# Designing a nanobody against a barstar domain

The target is a barstar (barnase inhibitor) domain-containing protein from Acetobacteraceae.

Target sequence: MPLTLVVHDLDMPGTATSPDALRAFHDAIWELAPTHWHVSSCSVLLNTSVSPTYLRDVLVRALGRAGGTPGLMLVTRVSDNAAWCGLPAEGEQWLRATVE

Starting nanobody, numbered sequentially along the chain: QVQLQESGGGLVQAGGSLRLSCAASGSVSPDAEYGWYRQAPGKQRELLASITSDGRTDYADSVKDRFTISRDNAKNTVYLQINSLKPEDTAVYYCNSRYASVGKPAKQYWGQGTQVTVSS

In silico complex, binder last:
Amino acid sequence: MPLTLVVHDLDMPGTATSPDALRAFHDAIWELAPTHWHVSSCSVLLNTSVSPTYLRDVLVRALGRAGGTPGLMLVTRVSDNAAWCGLPAEGEQWLRATVE
Amino acid sequence: QVQLQESGGGLVQAGGSLRLSCAASGSVSPDAEYGWYRQAPGKQRELLASITSDGRTDYADSVKDRFTISRDNAKNTVYLQINSLKPEDTAVYYCNSRYASVGKPAKQYWGQGTQVTVSS
């Protein structure tokens, strides 16, 4: 199952994303990838087979139904050539199990 | 790591009521959100009600006036009161627990289900 990264601005300070829009975004992530990890407030790794284009479209549409829109969203596959530092132990464990 | 056990199902006549319970054990997060789902044979599993860690609830329109979700944090137990039951409510009822936060991978758990059968 490929690993996909979504970077967005929905939870940045000064961003006017409503609680309803954030909930719709999170619900769509749960539906598409029950196996996922919010690495930061503005990034999430998803274990999903849907294409990055499809994932972007579903997430933007979910936001739109709740009156929201991202200022930015980047969706990309994560290759097996990843490196990291400073991850909490559970997150590192999850990442190793998911990439391998 | 988290086990969910539903109970309280059974056979009941139309118009009756049941109280379903979902006991959570293991490494239960106080921040977990819980949901009740049901699945009739040949149908898709449907979300009926959810409750957040701070007690906010949400209901499917089809059950909004008849079903009530609640939680008892001291007992790690979630309840679904199901009133004015109809034959179309016949299904297996499942408890779900979800937790996702920044810095921790998302976790989702399902119970084994409890059968609710409503006779006409």

All structures here are models, and every effect on binding comes from a calculation rather than an experiment.

## CDR3 and the target strand around Trp37

The first design makes the replacements E33D, G103I and K104T, and predicted affinity increases. In the binder's CDR3, Gly103 made backbone hydrogen bonds to target Trp37 and His38. Ile103 gives these up and packs against target Pro88, while the backbone of binder Val102 takes over bonding to Trp37. Thr104 hydrogen-bonds to target Glu90, which the lysine only grazed. In CDR1, the shorter Asp33 loses the salt bridge to target Arg23, and binder Ala100 and Val102 also shed some packing. The new CDR3 contacts may outweigh these losses. All three replacements carry forward in the running best.

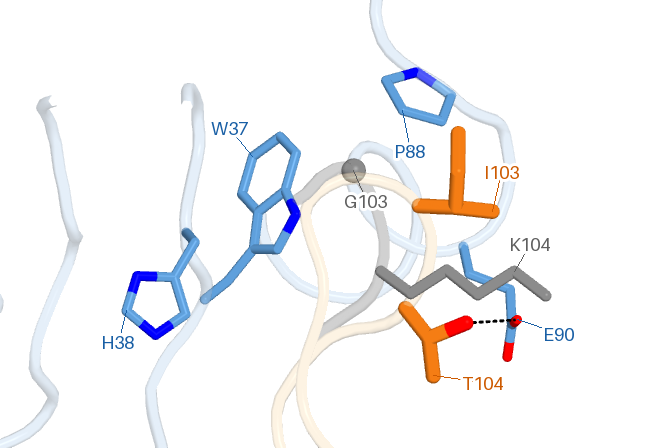
G103I and K104T beside target Trp37, His38, Pro88 and Glu90, with old side chains gray, new ones orange and target residues blue. Dashes in these pictures mark polar contacts in a single prediction; the text counts only contacts that most of the models share.

With R98F, Y99R and T104S, predicted affinity falls sharply, and the model can no longer place the binder with confidence. Binder Arg98 lay against target Trp30, Tyr99 brushed the same ring, and Thr104 bonded to target Glu90. Serine keeps a hydroxyl, whereas phenylalanine removes a flexible, charged side chain from Trp30. That could be the greater disturbance, but the three effects cannot be separated.

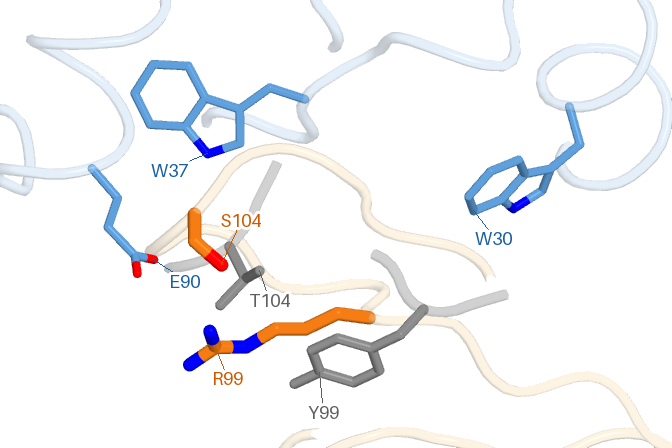
T104S and Y99R with target Trp30, Trp37 and Glu90.

Y99T with P105F is strongly disfavored by the calculation, again without a reliable pose. Binder Tyr99 had little contact to lose, but Pro105 nestled among target Trp37, Glu90, Gly91 and Trp94. Proline is compact and restrains the backbone, so phenylalanine may both crowd this site and loosen the loop.

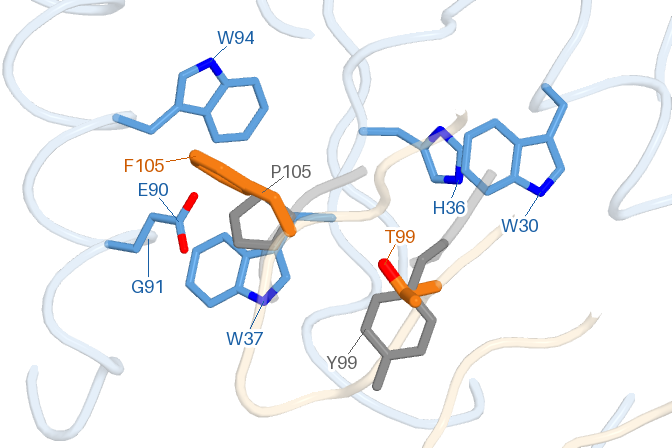
P105F and Y99T with target Trp30, Trp37, Glu90, Gly91 and Trp94.

The design carrying S101Q and I103H is predicted to bind more weakly. Binder position 101 stays at the fringe of target His38. His103 trades packing on target Pro88 for hydrogen bonds to the backbone of target His38 and Val39. Binder Ala100 and Val102 regain their packing, but the bonds from Val102 to target Trp37 and from Thr104 to target Glu90 disappear. The loop moves back toward its starting contacts, apparently a poorer arrangement.

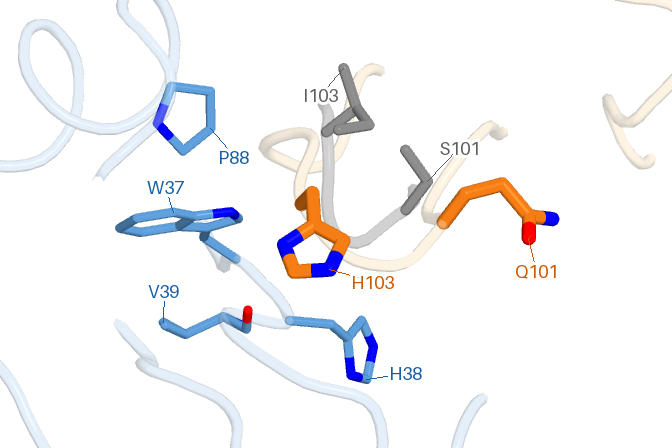
I103H and S101Q near target Trp37, His38, Val39 and Pro88.

Combining R98K and A106P causes a large decrease in predicted affinity and leaves the pose uncertain. Binder Arg98 and Ala106 both packed against target Trp30, and Ala106 also touched target His36 and formed a backbone-to-backbone hydrogen bond with it. Proline has no amide hydrogen to donate and restricts backbone angles, so it plausibly disrupts this pairing.

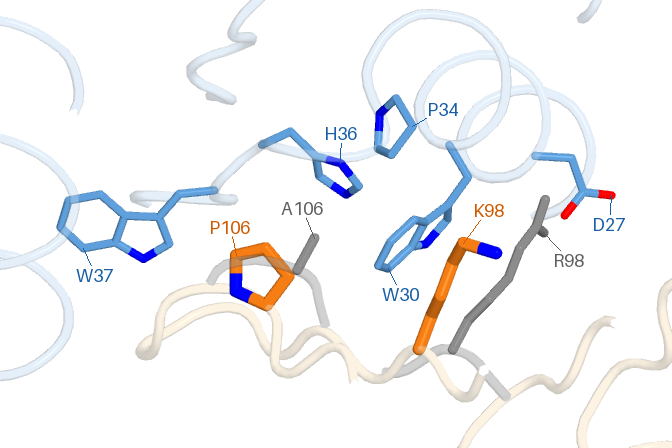
A106P and R98K with target Asp27, Trp30, Pro34, His36 and Trp37.

When R98K is joined by S101G and V102T, predicted affinity decreases. This time the binder stays in place, with Lys98 against target Trp30, which points to proline as the main problem in the previous design. Gly101 remains peripheral. Thr102 keeps valine's contacts with target Trp37 and Ser40 and adds packing on His38. However, binder Ile103 leaves target Pro88, and Thr104 merely rests against target Glu90 without bonding to it. Which replacement causes the decline is unclear.

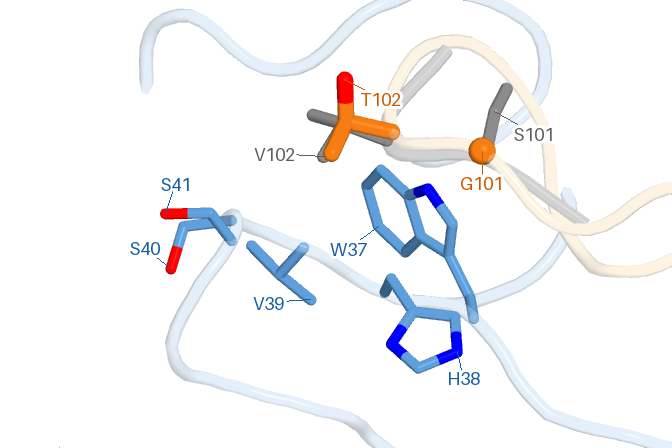
V102T and S101G along target Trp37, His38, Val39, Ser40 and Ser41.

## CDR2 near Arg23 and CDR3 near Trp30

R56S with A100S leaves predicted affinity about the same, so neither is kept. In CDR2, binder Arg56 packed on target Pro19 but held its positive charge near target Arg23. Serine removes both the packing and the likely repulsion, which may cancel out. Binder Ser100, like the alanine, only skims target Trp30, His36 and His38.

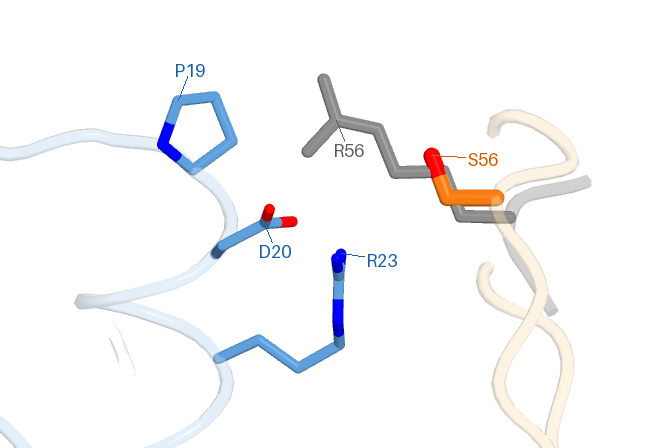
R56S near target Pro19, Asp20 and Arg23.

The pair T104I and A106V is predicted to bind far more weakly, and no dependable pose emerges. Isoleucine lacks the hydroxyl that binder Thr104 offered to target Glu90. Valine adds branching where binder Ala106 sat close to target Trp30 and His36, and may push the paired backbones apart.

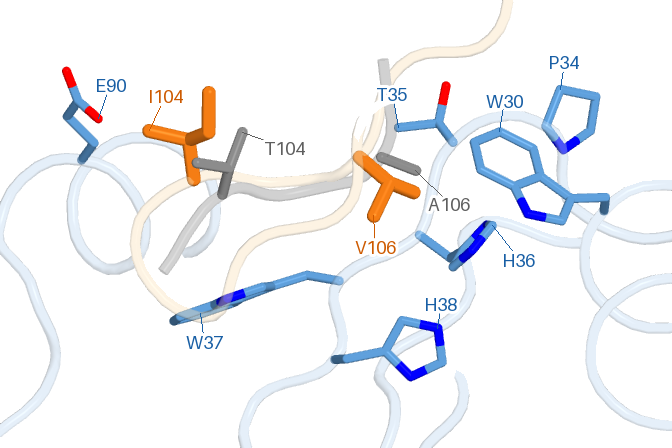
A106V and T104I with target Trp30, His36, Trp37 and Glu90.

Predicted affinity falls steeply for R98M, A100H and A106T, with the binder's position unresolved. All three binder sites lay near target Trp30. Methionine removes the charge at 98, histidine adds a ring at the lightly engaged position 100, and threonine enlarges 106. Crowding around the tryptophan is one possible explanation.

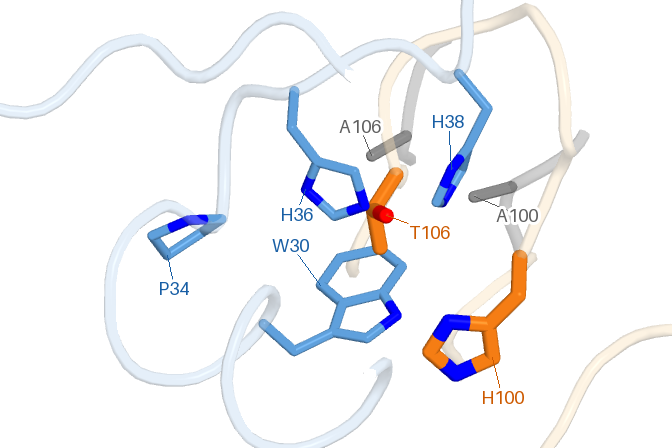
A106T and A100H laid onto the earlier design's pose, near target Trp30, Pro34, His36 and His38.

The calculation strongly disfavors R56K with K107W and finds no convincing pose. Lysine preserves the charge of binder Arg56, a position that has already tolerated serine. Tryptophan, by contrast, cannot replace the salt bridge from binder Lys107 to target Glu90, making it the likelier cause.

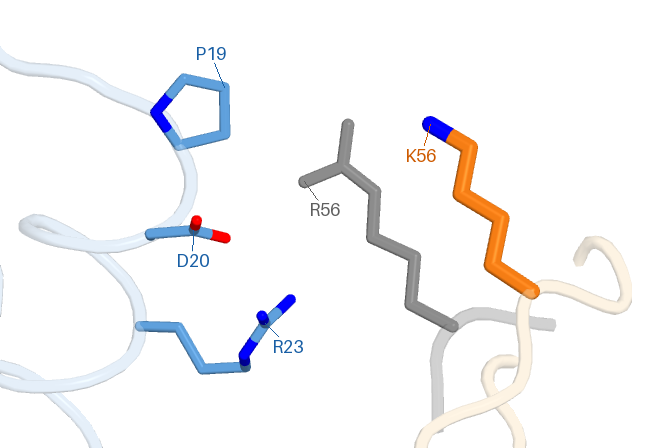
R56K near target Pro19, Asp20 and Arg23.

For T52I and Y99K, predicted affinity is essentially unchanged. Before and after, binder position 52 makes only glancing contact with target Arg23, as does 99 with target Trp30. Binder Val102 gains packing on target Val39, while Thr104 loses its hydrogen bond to target Glu90. The exchange appears even, and the running best stands.

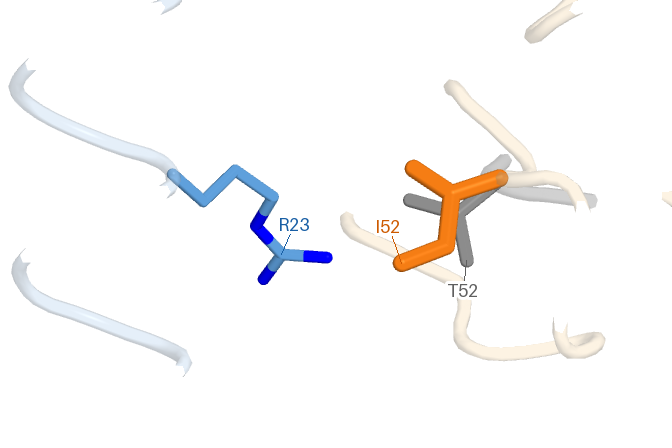
T52I beside target Arg23.

I103H together with A106W brings a large fall in predicted affinity, and the pose becomes unreliable. Histidine replaces the binder isoleucine that packed on target Pro88, but it allowed a defined complex earlier. Suspicion therefore rests on tryptophan, which probably cannot fit where binder Ala106 met target Trp30 and His36.

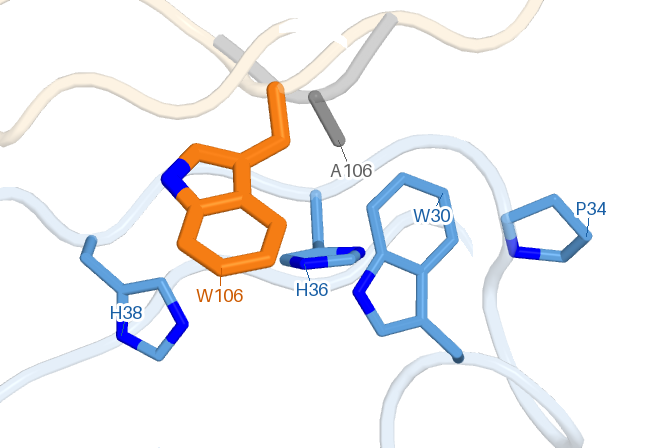
A106W with target Trp30, Pro34, His36 and His38.

The design with S101I, T104Q and Q108E is predicted to bind much more weakly and has no trustworthy pose. Binder Ser101 was peripheral, Thr104 bonded to target Glu90, and Gln108 packed on target Trp30. Glutamate keeps glutamine's shape but brings a negative charge to an aromatic surface, which could be costly. The larger side chains at 101 and 104 could also distort the loop.

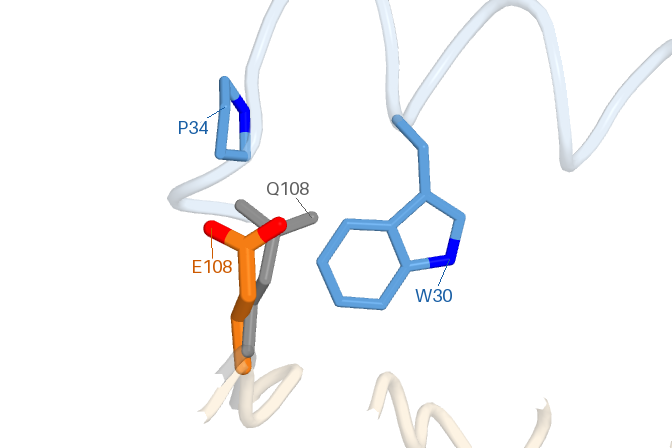
Q108E beside target Trp30 and Pro34.

With R56W, P105W and Q108M, predicted affinity decreases greatly and the placement is again uncertain. These replacements alter the binder's contacts with target Pro19, the Trp37 and Trp94 site, and Trp30, respectively. Both aromatic replacements of binder Pro105 have now accompanied a lost pose, which suggests limited room there, though neither was made alone.

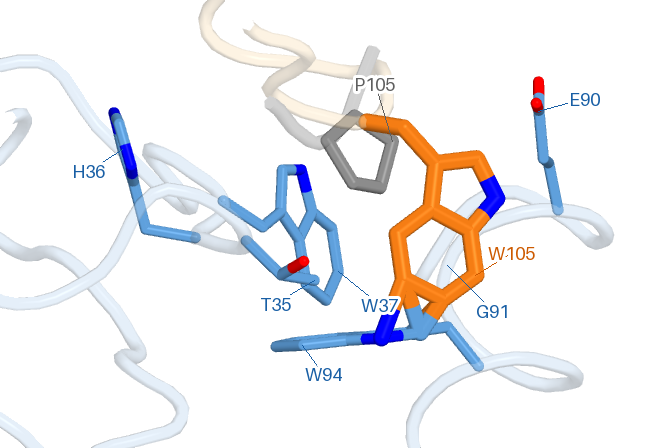
P105W among target His36, Trp37, Glu90, Gly91 and Trp94.

## CDR3 positions 98 to 108 and the Arg23 patch

Y99L with S101T is favored by the calculation and becomes the running best. Like their predecessors, binder Leu99 only brushes target Trp30, and Thr101 only brushes target Trp37 and His38. Binder Ala100 now packs on Trp30, but Ile103 loses target Pro88 and Thr104 loses its bond to target Glu90. These contacts do not readily explain the gain. They do show that the Thr104 hydrogen bond is dispensable in the model.

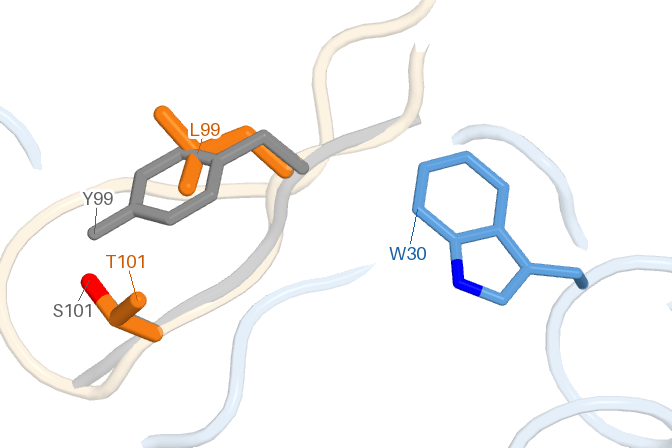
S101T and Y99L near target Trp30.

R98V and Q108I make predicted affinity fall sharply, leaving no credible pose. Binder Arg98 and Gln108 both laid long side chains with polar tips against target Trp30. Valine and isoleucine branch next to the backbone and may be unable to reach the ring in the same way. Being hydrophobic does not seem sufficient for this site.

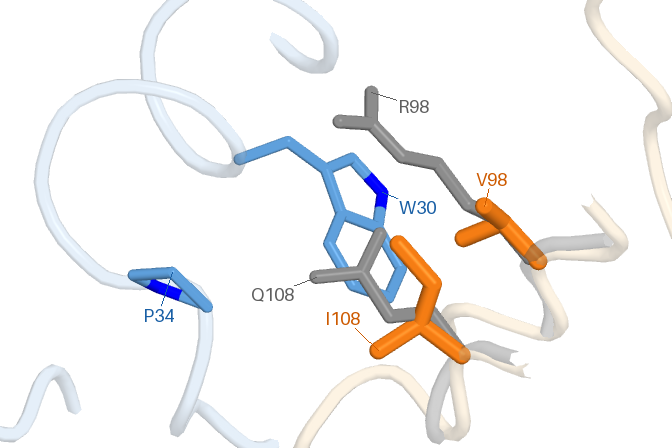
Q108I and R98V laid onto the earlier design's pose, beside target Trp30 and Pro34.

With D58Y and V102T, predicted affinity rises, and both replacements enter the running best. In CDR2, binder Asp58 scarcely reached target Arg23, whereas Tyr58 packs against it, as aromatic rings often do with arginine. Thr102 again adds packing on target His38 while keeping its contacts with Trp37 and Ser40. Binder Arg98 gains a salt bridge to target Asp27, and Ile103 returns to target Pro88. In exchange, binder Ser50 loses a hydrogen bond to Arg23, and Ala100 its packing on target Trp30. V102T appeared earlier in a disfavored design, so tyrosine may matter more, but neither replacement is isolated.

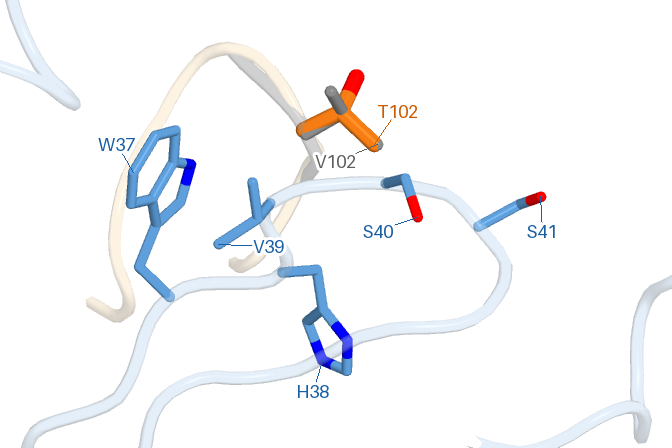
V102T along target Trp37, His38, Val39, Ser40 and Ser41.

The combination Y58D, T102I and I103G is predicted to bind far more weakly, although it keeps a defined pose. Binder Asp58 loses most contact with target Arg23. Ile102 packs on target Ser40 and Ser41 but gives up Trp37 and His38. Gly103 abandons target Pro88 and resumes its original backbone bonds to Trp37 and His38. Binder Ala100 regains target Trp30, but the salt bridge from Arg98 to target Asp27 breaks. The restored backbone bonds apparently cannot make up for what is lost.

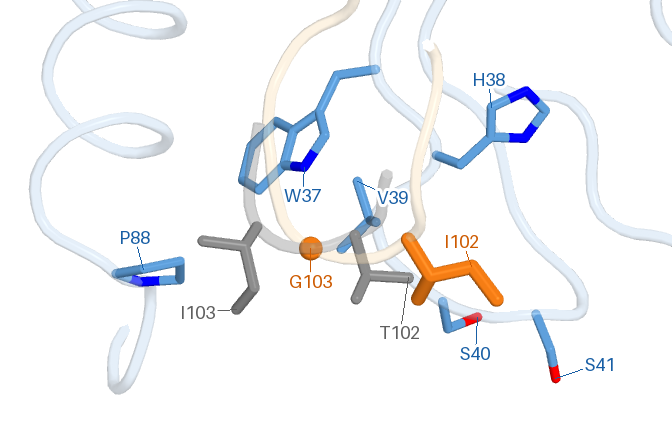
T102I and I103G with target Trp37, His38, Ser40, Ser41 and Pro88.

## What this target wants from a binder

The best design overall carries E33D, D58Y, Y99L, S101T, V102T, G103I and K104T. It has a confidently modelled interface and is predicted to bind far more tightly than the starting nanobody.

Final sequence: QVQLQESGGGLVQAGGSLRLSCAASGSVSPDADYGWYRQAPGKQRELLASITSDGRTYYADSVKDRFTISRDNAKNTVYLQINSLKPEDTAVYYCNSRLATTITPAKQYWGQGTQVTVSS

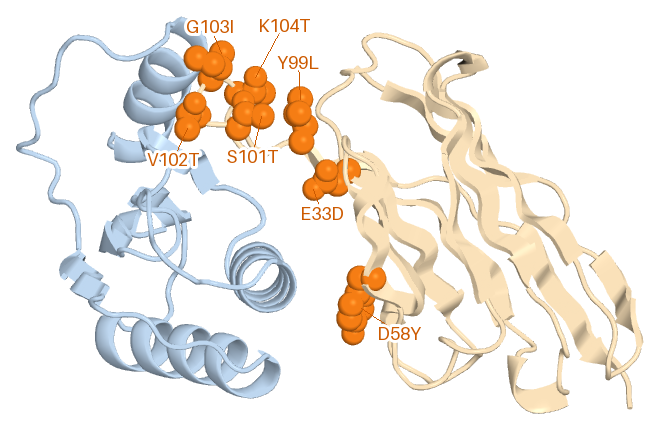
The final complex, with the target pale blue, the binder pale orange and side chains that differ from the start as orange spheres.

The predictions favor preserving the binder's CDR3 from 105 to 108. Compact Pro105 fits against target Trp37, Glu90, Gly91 and Trp94. Small Ala106 pairs its backbone with target His36, positive Lys107 meets target Glu90, and neutral Gln108 lies on target Trp30. Binder position 98 suits a long, positive side chain, preferably arginine, which can cover Trp30 and reach target Asp27.

The favored designs also put a branched hydrophobic side chain at binder 103, within reach of target Pro88, and let the backbone of 102 bond to target Trp37. Threonine at 102 adds contact with target His38. In CDR2, the best design sets an aromatic ring at 58 against target Arg23. Binder positions 52, 56 and 99 to 101 accept some variation.

The predictions argue against aromatic bulk at binder 105, anything larger than alanine at 106, removing the positive charge at 98 or 107, and replacing Gln108. They also lean against glycine or histidine at 103. Because every design changes several residues at once, these preferences are inferences from recurring patterns in the computed results.